Engineer: How does a nanobody grip a largely helical surface where greasy leucines and alanines sit among charged side chains? The target is a DNA-binding transcriptional regulator from Robiginitomaculaceae, possibly just one domain of it.

Target: MTDISLNELCDALSRIDETEAMRSVLIDLCTPAELRVLSERWRVAQMLAEGEKSYREISAETGVSTTTIGRVSRFLKDEPHGGYRLLLDARALETKI

Starting nanobody: QVQLVETGGGLVQAGGSLRLSCVASGGSVSDYNMGWFRQAPGKERDFVAGILKAYGLIYYQDSVKGRFTISRDNAKNTVYLQMNSLKPEDTAVYYCKALRLDEKNLPDIEVVWGRGTLVTVSS

Co-folded model of the target and the binder:
Amino acid sequence: MTDISLNELCDALSRIDETEAMRSVLIDLCTPAELRVLSERWRVAQMLAEGEKSYREISAETGVSTTTIGRVSRFLKDEPHGGYRLLLDARALETKI
Amino acid sequence: QVQLVETGGGLVQAGGSLRLSCVASGGSVSDYNMGWFRQAPGKERDFVAGILKAYGLIYYQDSVKGRFTISRDNAKNTVYLQMNSLKPEDTAVYYCKALRLDEKNLPDIEVVWGRGTLVTVSS
Repeated sequence: MTDISLNELCDALSRIDETEAMRSVLIDLCTPAELRVLSERWRVAQMLAEGEKSYREISAETGVSTTTIGRVSRFLKDEPHGGYRLLLDARALETKI
Repeated sequence: QVQLVETGGGLVQAGGSLRLSCVASGGSVSDYNMGWFRQAPGKERDFVAGILKAYGLIYYQDSVKGRFTISRDNAKNTVYLQMNSLKPEDTAVYYCKALRLDEKNLPDIEVVWGRGTLVTVSS
């Protein structure tokens, strides 16, 4: 996948600002298995940010492998992209705590 | 730790405008996700607007979208809330919030609130 191809997809997606519209787009773009993996990764990122549970506990609760949890953790903590951080910051900012 | 002081509240007629300021000290606003909340009498504190550190992404509560504008001036270490077309239901104490996640030591979160500034919108 080239940078141009990804940029065009990102441009299209960034125009969607409603949950149900985004759901429709993701259902069309993804297989059911891909949707499940994306949803699982996002849930794992949130659980890791809460800091209450071990990888084993997260795996037991979600059914996600500890290998996948480790990858999510690496992207949250070590990799330079900042995508999970962006979503977690937005979620945390909106809370009243 | 950063400290936040809100100013600019007051009494204003419906349809009027106010600009709130949140001045930070002991830290830079550019290092934080910044937001405005409000608490009406007898209600819980509710999100109003936010501006993220990353990309400067801006979010608004639906009821204020198009009427309120959040902005950040890093040189003055200040976050603003420009409030236009004010309505009586906007009456509340407005609070500034600073938030920073510590990626390396999750779930360590630095959250700081200002003391608040009262906005009263009369009919």

Analyst: It has to cover the nonpolar patches while giving the polar groups partners. All structures and outcomes here are computed, not measured. Numbering is sequential along each chain, rather than by an antibody scheme. Each candidate faces the best design so far, the reference.

Engineer: The binder's CDR3 Leu101 rests against target Arg85. Would p.Leu101His outcompete the starting design?

Analyst: Yes, the prediction is that it would, and it becomes the reference. His101 keeps that contact and hydrogen-bonds to target Arg85 and Asp89. A polar side chain probably suits this charged spot better.

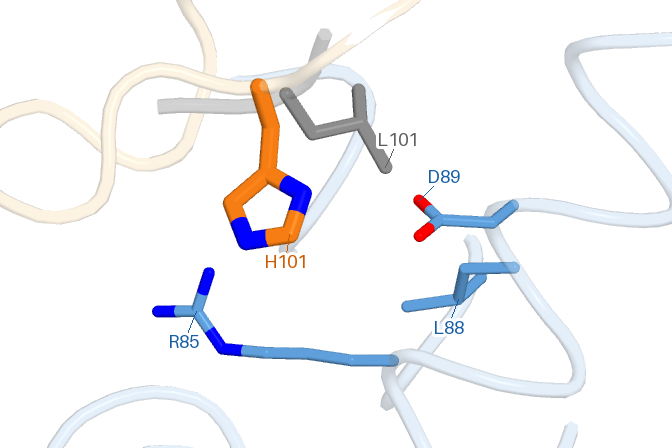
The p.Leu101His swap near target Arg85 and Asp89, with the old side chain gray, the new one orange and target residues blue. Dashes in these pictures mark polar contacts in a single prediction; some don't hold up in repeat predictions, and the text doesn't count them.

Engineer: CDR2 Leu52 lies against target Leu86 and Ala90. Does p.Leu52Met enhance predicted affinity?

Analyst: No, it is comparable, so the reference stays. Met52 touches target Asp89 and Ala90, apparently trading one modest contact for another.

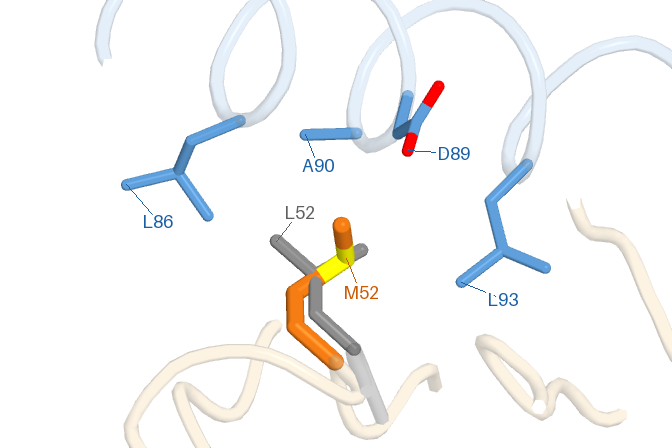
The p.Leu52Met swap beside target Leu86, Asp89 and Ala90.

Engineer: CDR3 Leu106 contacts target Leu76 and Lys77. How does p.Leu106Pro look?

Analyst: Unremarkable, with modelled binding unchanged, and it is set aside. Pro106 keeps only Lys77, suggesting that the Leu76 contact matters little.

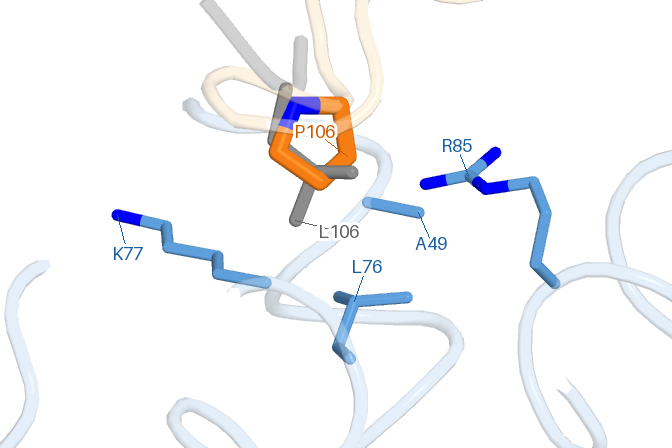
The p.Leu106Pro swap beside target Leu76 and Lys77.

Engineer: Next come p.Asn33Gln, p.Leu52Phe, p.Tyr55Trp and p.Leu57Glu together. CDR1 Asn33 hydrogen-bonds to target Asp89 and touches Leu93. The others, in CDR2, gather around target Leu86, which Tyr55 only grazes. What's the outcome?

Analyst: A large reduction in predicted binding, with no reliable pose. Extra bulk or a charge beside Leu86 could be responsible, but no single swap can be blamed.

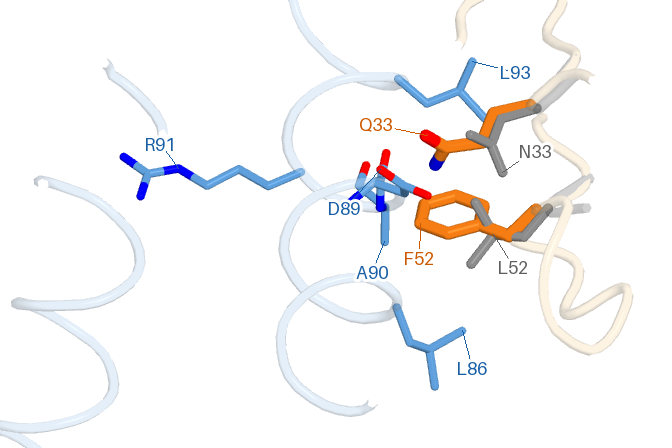
The p.Leu52Phe and p.Asn33Gln swaps, laid onto the earlier pose near target Leu86, Asp89 and Leu93.

Engineer: Take Leu52 alone, against target Leu86 and Ala90. True or false: with p.Leu52Trp, the nanobody binds less well than the reference.

Analyst: True, far less well in the prediction, and its placement is uncertain. Since leucine and methionine both fit, the space probably cannot take a broad, rigid ring.

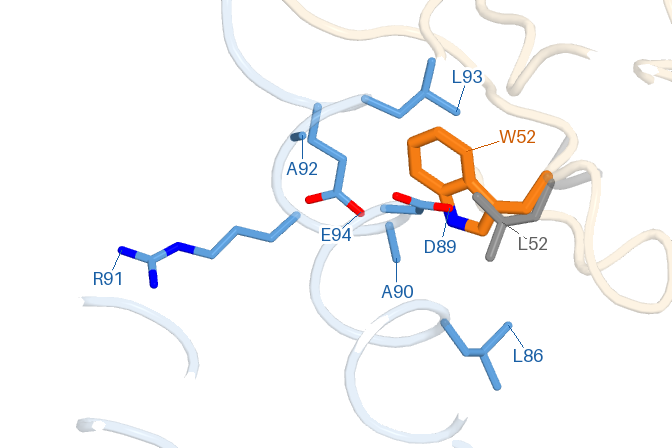
The p.Leu52Trp swap, laid onto the earlier pose near target Leu86, Asp89 and Ala90.

Engineer: CDR3 Pro107 sits against target Gly51. Would p.Pro107Ala outcompete the reference?

Analyst: Plausibly not; they look evenly matched in the model, so proline stays. Ala107 just brushes target Ala49, Glu50 and Gly51, in what seems a peripheral contact.

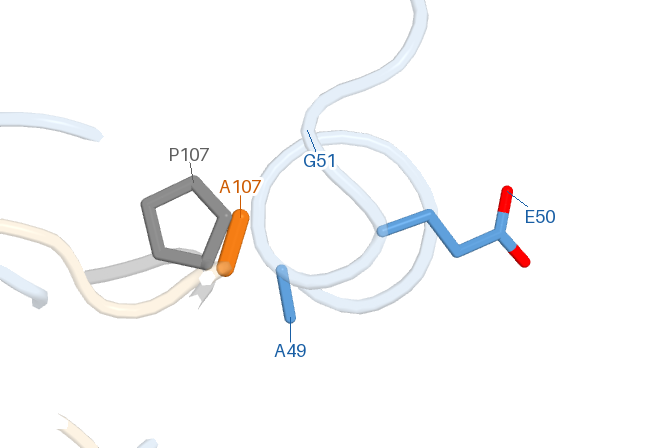
The p.Pro107Ala swap near target Ala49, Glu50 and Gly51.

Engineer: CDR3 Val111 hardly reaches target Ile97. Does p.Val111Ala enhance affinity?

Analyst: No, predicted affinity is diminished. Ala111 makes the same faint contact, so the contacts don't explain the loss.

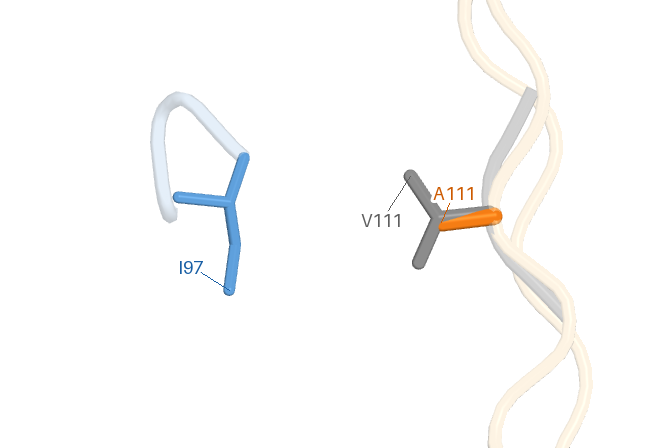
The p.Val111Ala swap near target Ile97.

Engineer: How does p.Leu106Val look, where the leucine meets target Leu76 and Lys77?

Analyst: Predicted binding is unchanged, and so is the reference. Val106 keeps both contacts and adds target Ala49, so this position appears tolerant.

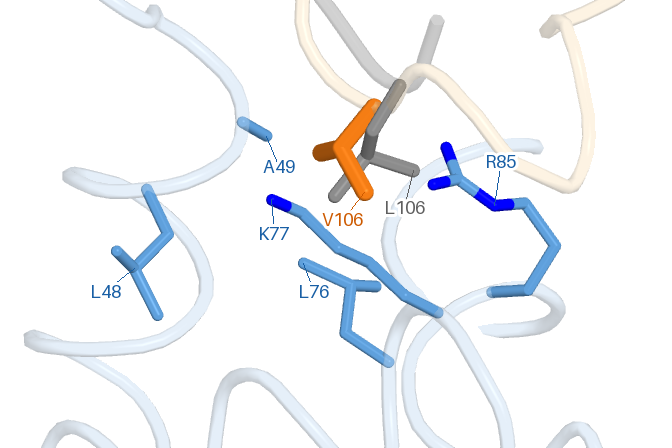
The p.Leu106Val swap among target Ala49, Leu76 and Lys77.

Engineer: This candidate combines p.Leu52Met, p.Ala54Arg, p.Tyr59Trp and p.Leu106Pro. Leu52 and Leu106 sit as before. In CDR2, Ala54 skims target Leu86 and Tyr59 rests on Ala90. What's the outcome?

Analyst: A predicted improvement, and all four swaps enter the reference. Arg54 hydrogen-bonds to the backbone of target His81 and Gly82. Trp59 covers target Ala90, Leu93 and Glu94, and hydrogen-bonds to that glutamate. Met52 meets Asp89 and Ala90, while Pro106 has no lasting contact. Those last two were neutral alone, which points toward Arg54 or Trp59, though neither is tested separately.

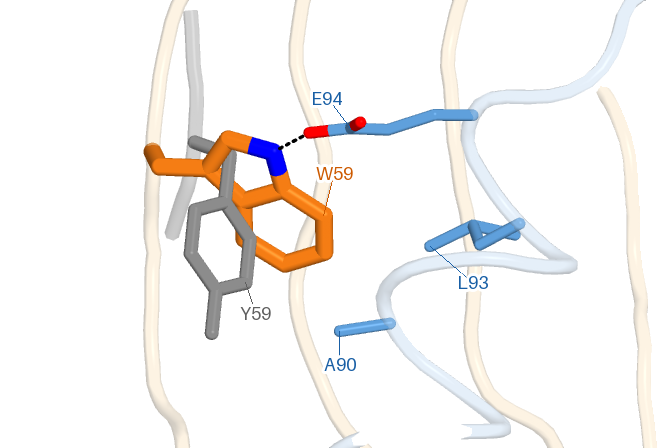
The p.Tyr59Trp swap beside target Ala90, Leu93 and Glu94.

Engineer: CDR3 Lys97 hydrogen-bonds to the backbone of target Ala92, Leu93, Thr95 and Ile97. True or false: p.Lys97Arg weakens binding.

Analyst: True, and the predicted drop is large. Arg97 keeps the bonds to Leu93 and Thr95 but loses the others, and binder Trp59 loses its bond to Glu94. Lysine's compact ammonium group probably nests among the carbonyls at this helix end in a way that flat guanidinium cannot, despite the same charge.

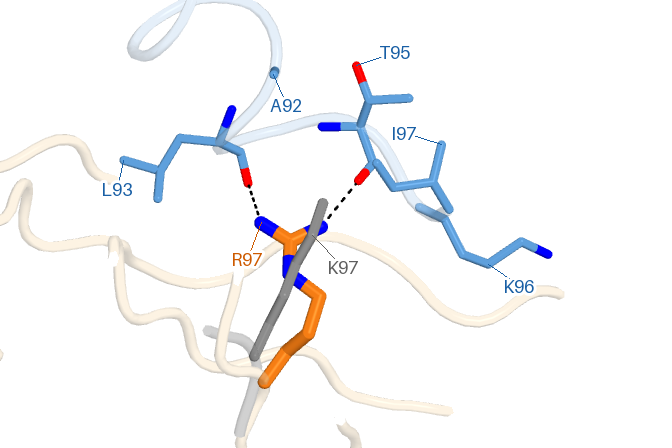
The p.Lys97Arg swap among target Ala92, Leu93, Thr95 and Ile97.

Engineer: Binder Pro107 now has no persistent target contact. Would p.Pro107Ala outcompete this reference?

Analyst: Plausibly not; the prediction is again a tie, and proline stays. Ala107 skims target Ala49 through Gly51 and binder Pro106 reaches Leu76, apparently to little effect.

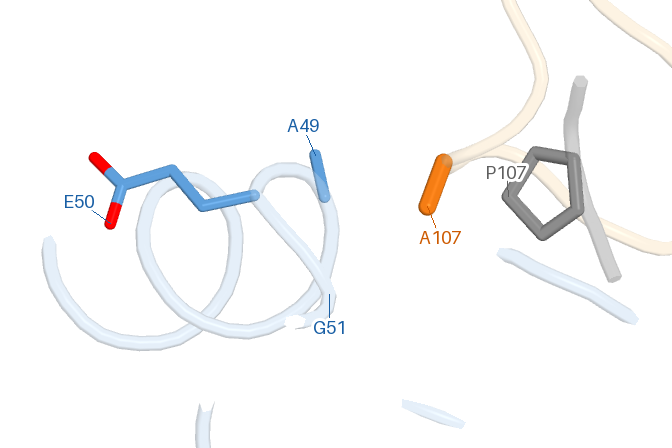
The p.Pro107Ala swap near target Ala49, Glu50 and Gly51, with the old binder laid onto the new pose.

Engineer: Binder Asn33 still bonds to target Asp89 and touches Leu93. Does p.Asn33Gln alone enhance affinity?

Analyst: No, it is diminished in the model. Gln33 keeps both interactions and also presses on Asp89, so lost contacts are not the explanation. The longer side chain may simply fit less comfortably.

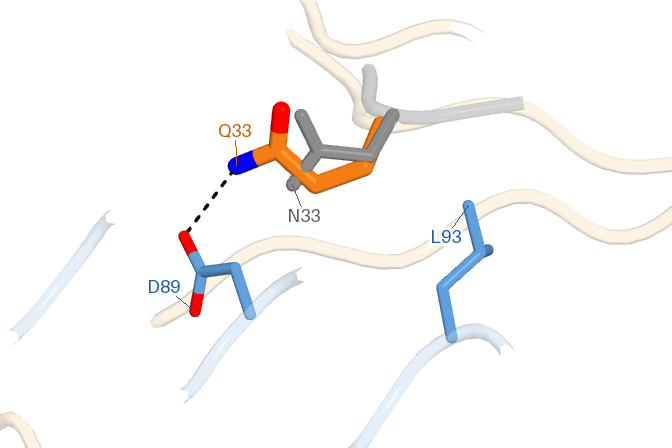
The p.Asn33Gln swap beside target Asp89 and Leu93.

Engineer: How do p.Gly35Gln, p.Ile51Leu, p.Arg54Gln and p.Tyr55Asp look together? Binder Gly35 and Ile51 graze target Leu93, Arg54 bonds to the His81 and Gly82 backbone, and Tyr55 lies on Leu86.

Analyst: Poor; predicted binding deteriorates sharply, and no dependable pose emerges. Crowding near Leu93, losing the arginine's bonds or putting a charge against Leu86 might each contribute.

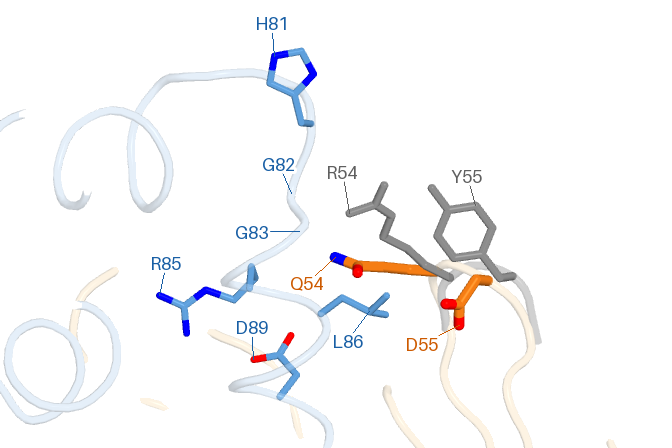
The p.Arg54Gln and p.Tyr55Asp swaps, laid onto the earlier pose near target His81, Gly82 and Leu86.

Engineer: CDR3 Leu99 nestles against target Asp89, Ala92 and Leu93. What's the outcome of p.Leu99Phe?

Analyst: A reduction in computed binding. Phe99 keeps Asp89 and Ala92 but loses Leu93. A branched side chain likely follows this helix surface better than a flat ring.

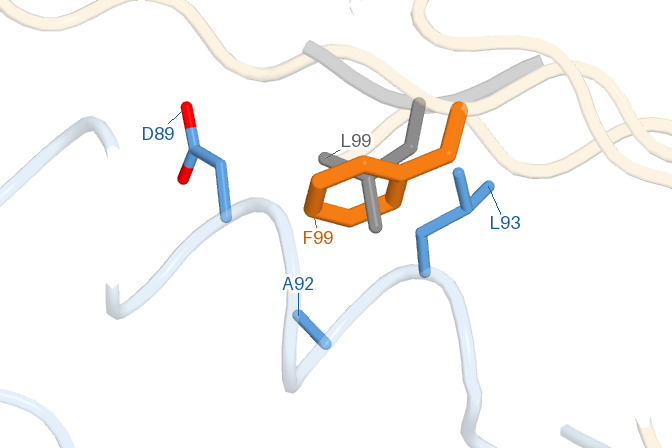
The p.Leu99Phe swap beside target Asp89, Ala92 and Leu93.

Engineer: Binder Tyr55 lies on target Leu86. True or false: p.Tyr55His binds less well than the reference.

Analyst: True, as modelled. His55 still touches Leu86, but binder Arg54 loses its bond to Gly82. The smaller, more polar ring may cover the leucine less well and shift its neighbor.

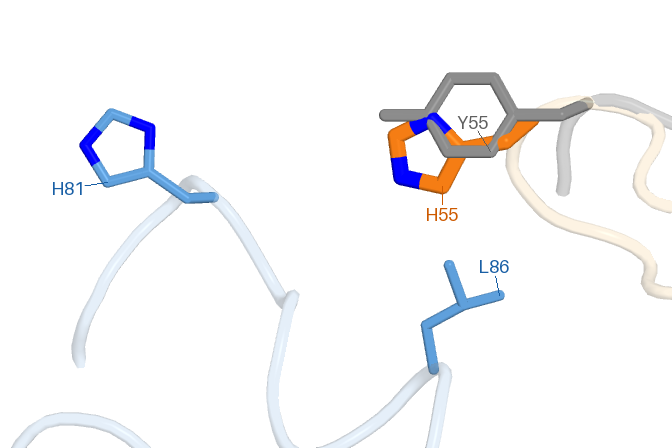
The p.Tyr55His swap near target His81 and Leu86.

Engineer: CDR2 Gly50 is only just in reach of target Leu93. Would p.Gly50Leu outcompete the reference?

Analyst: No, it is predicted to lose. Leu50 contacts target Ala90, Leu93 and Glu94, but binder Asn33 and Trp59 both lose Leu93, and Trp59 loses its Glu94 bond. Glycine seems to leave room that its neighbors use better.

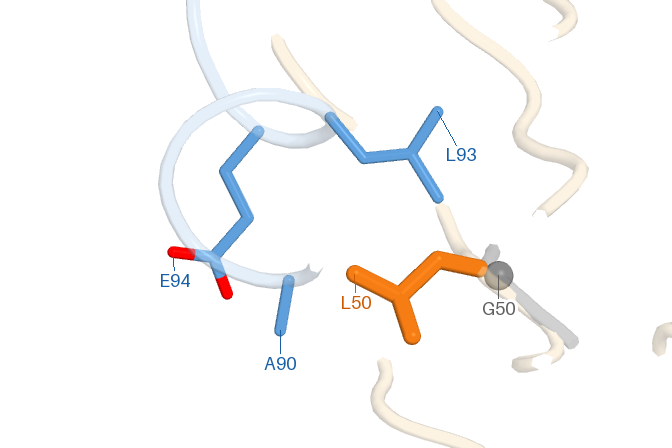
The p.Gly50Leu swap beside target Ala90, Leu93 and Glu94.

Engineer: Binder His101 hydrogen-bonds to target Arg85 and Asp89. Does p.His101Arg enhance affinity?

Analyst: Yes, predicted affinity is enhanced, and the swap is kept. Arg101 forms a salt bridge with Asp89, while the backbone of binder Asp102 and Glu103 now hydrogen-bonds to Arg85. The progression from leucine to histidine to arginine suggests that Asp89 favors a polar partner, ideally a positive one.

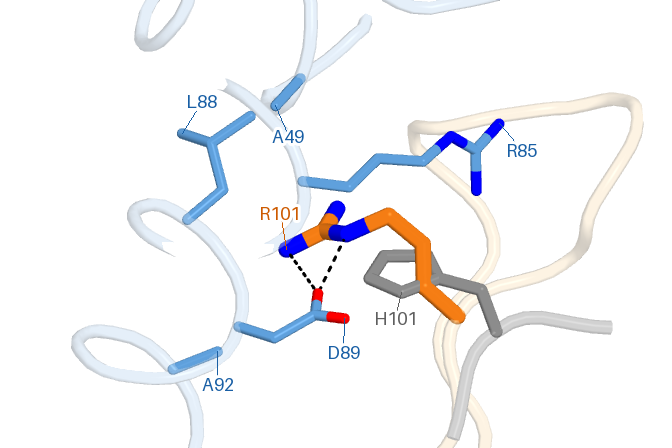
The p.His101Arg swap near target Arg85 and Asp89.

Engineer: Which design comes out best overall?

Analyst: That last candidate, carrying p.Leu52Met, p.Ala54Arg, p.Tyr59Trp, p.Leu101Arg and p.Leu106Pro. Its interface is confidently modelled, and it is predicted to bind far better than the start.

Final nanobody: QVQLVETGGGLVQAGGSLRLSCVASGGSVSDYNMGWFRQAPGKERDFVAGIMKRYGLIWYQDSVKGRFTISRDNAKNTVYLQMNSLKPEDTAVYYCKALRRDEKNPPDIEVVWGRGTLVTVSS

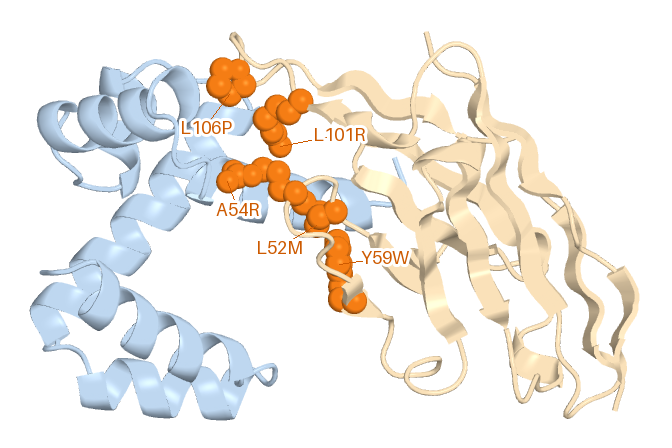
The whole final complex, with the target pale blue, the binder pale orange and the side chains that differ from the start as orange spheres.

Engineer: So what does this target want from a binder?

Analyst: The predictions favor a close fit along the target's last helix and tail. On the binder, that means lysine at 97 for the backbone carbonyls, arginine at 101 and asparagine at 33 for target Asp89, and leucine at 99 against target Ala92 and Leu93. Framework Phe37, Glu44, Phe47 and Trp113 hold the helix end and tail, though they are never varied.

In CDR2, they favor leucine or methionine at 52 and tyrosine at 55 over target Leu86. Arg54 and Trp59 add hydrogen bonds, although their benefit is seen only in combination. Binder positions 106 and 107 tolerate the swaps tried, whereas Val111 is better left alone.

Avoid tryptophan at 52, extra bulk at 50 or 99, and seemingly conservative swaps at 33 or 97. In these predictions, matching the target's polar groups without crowding neighboring side chains counts for more than adding contacts.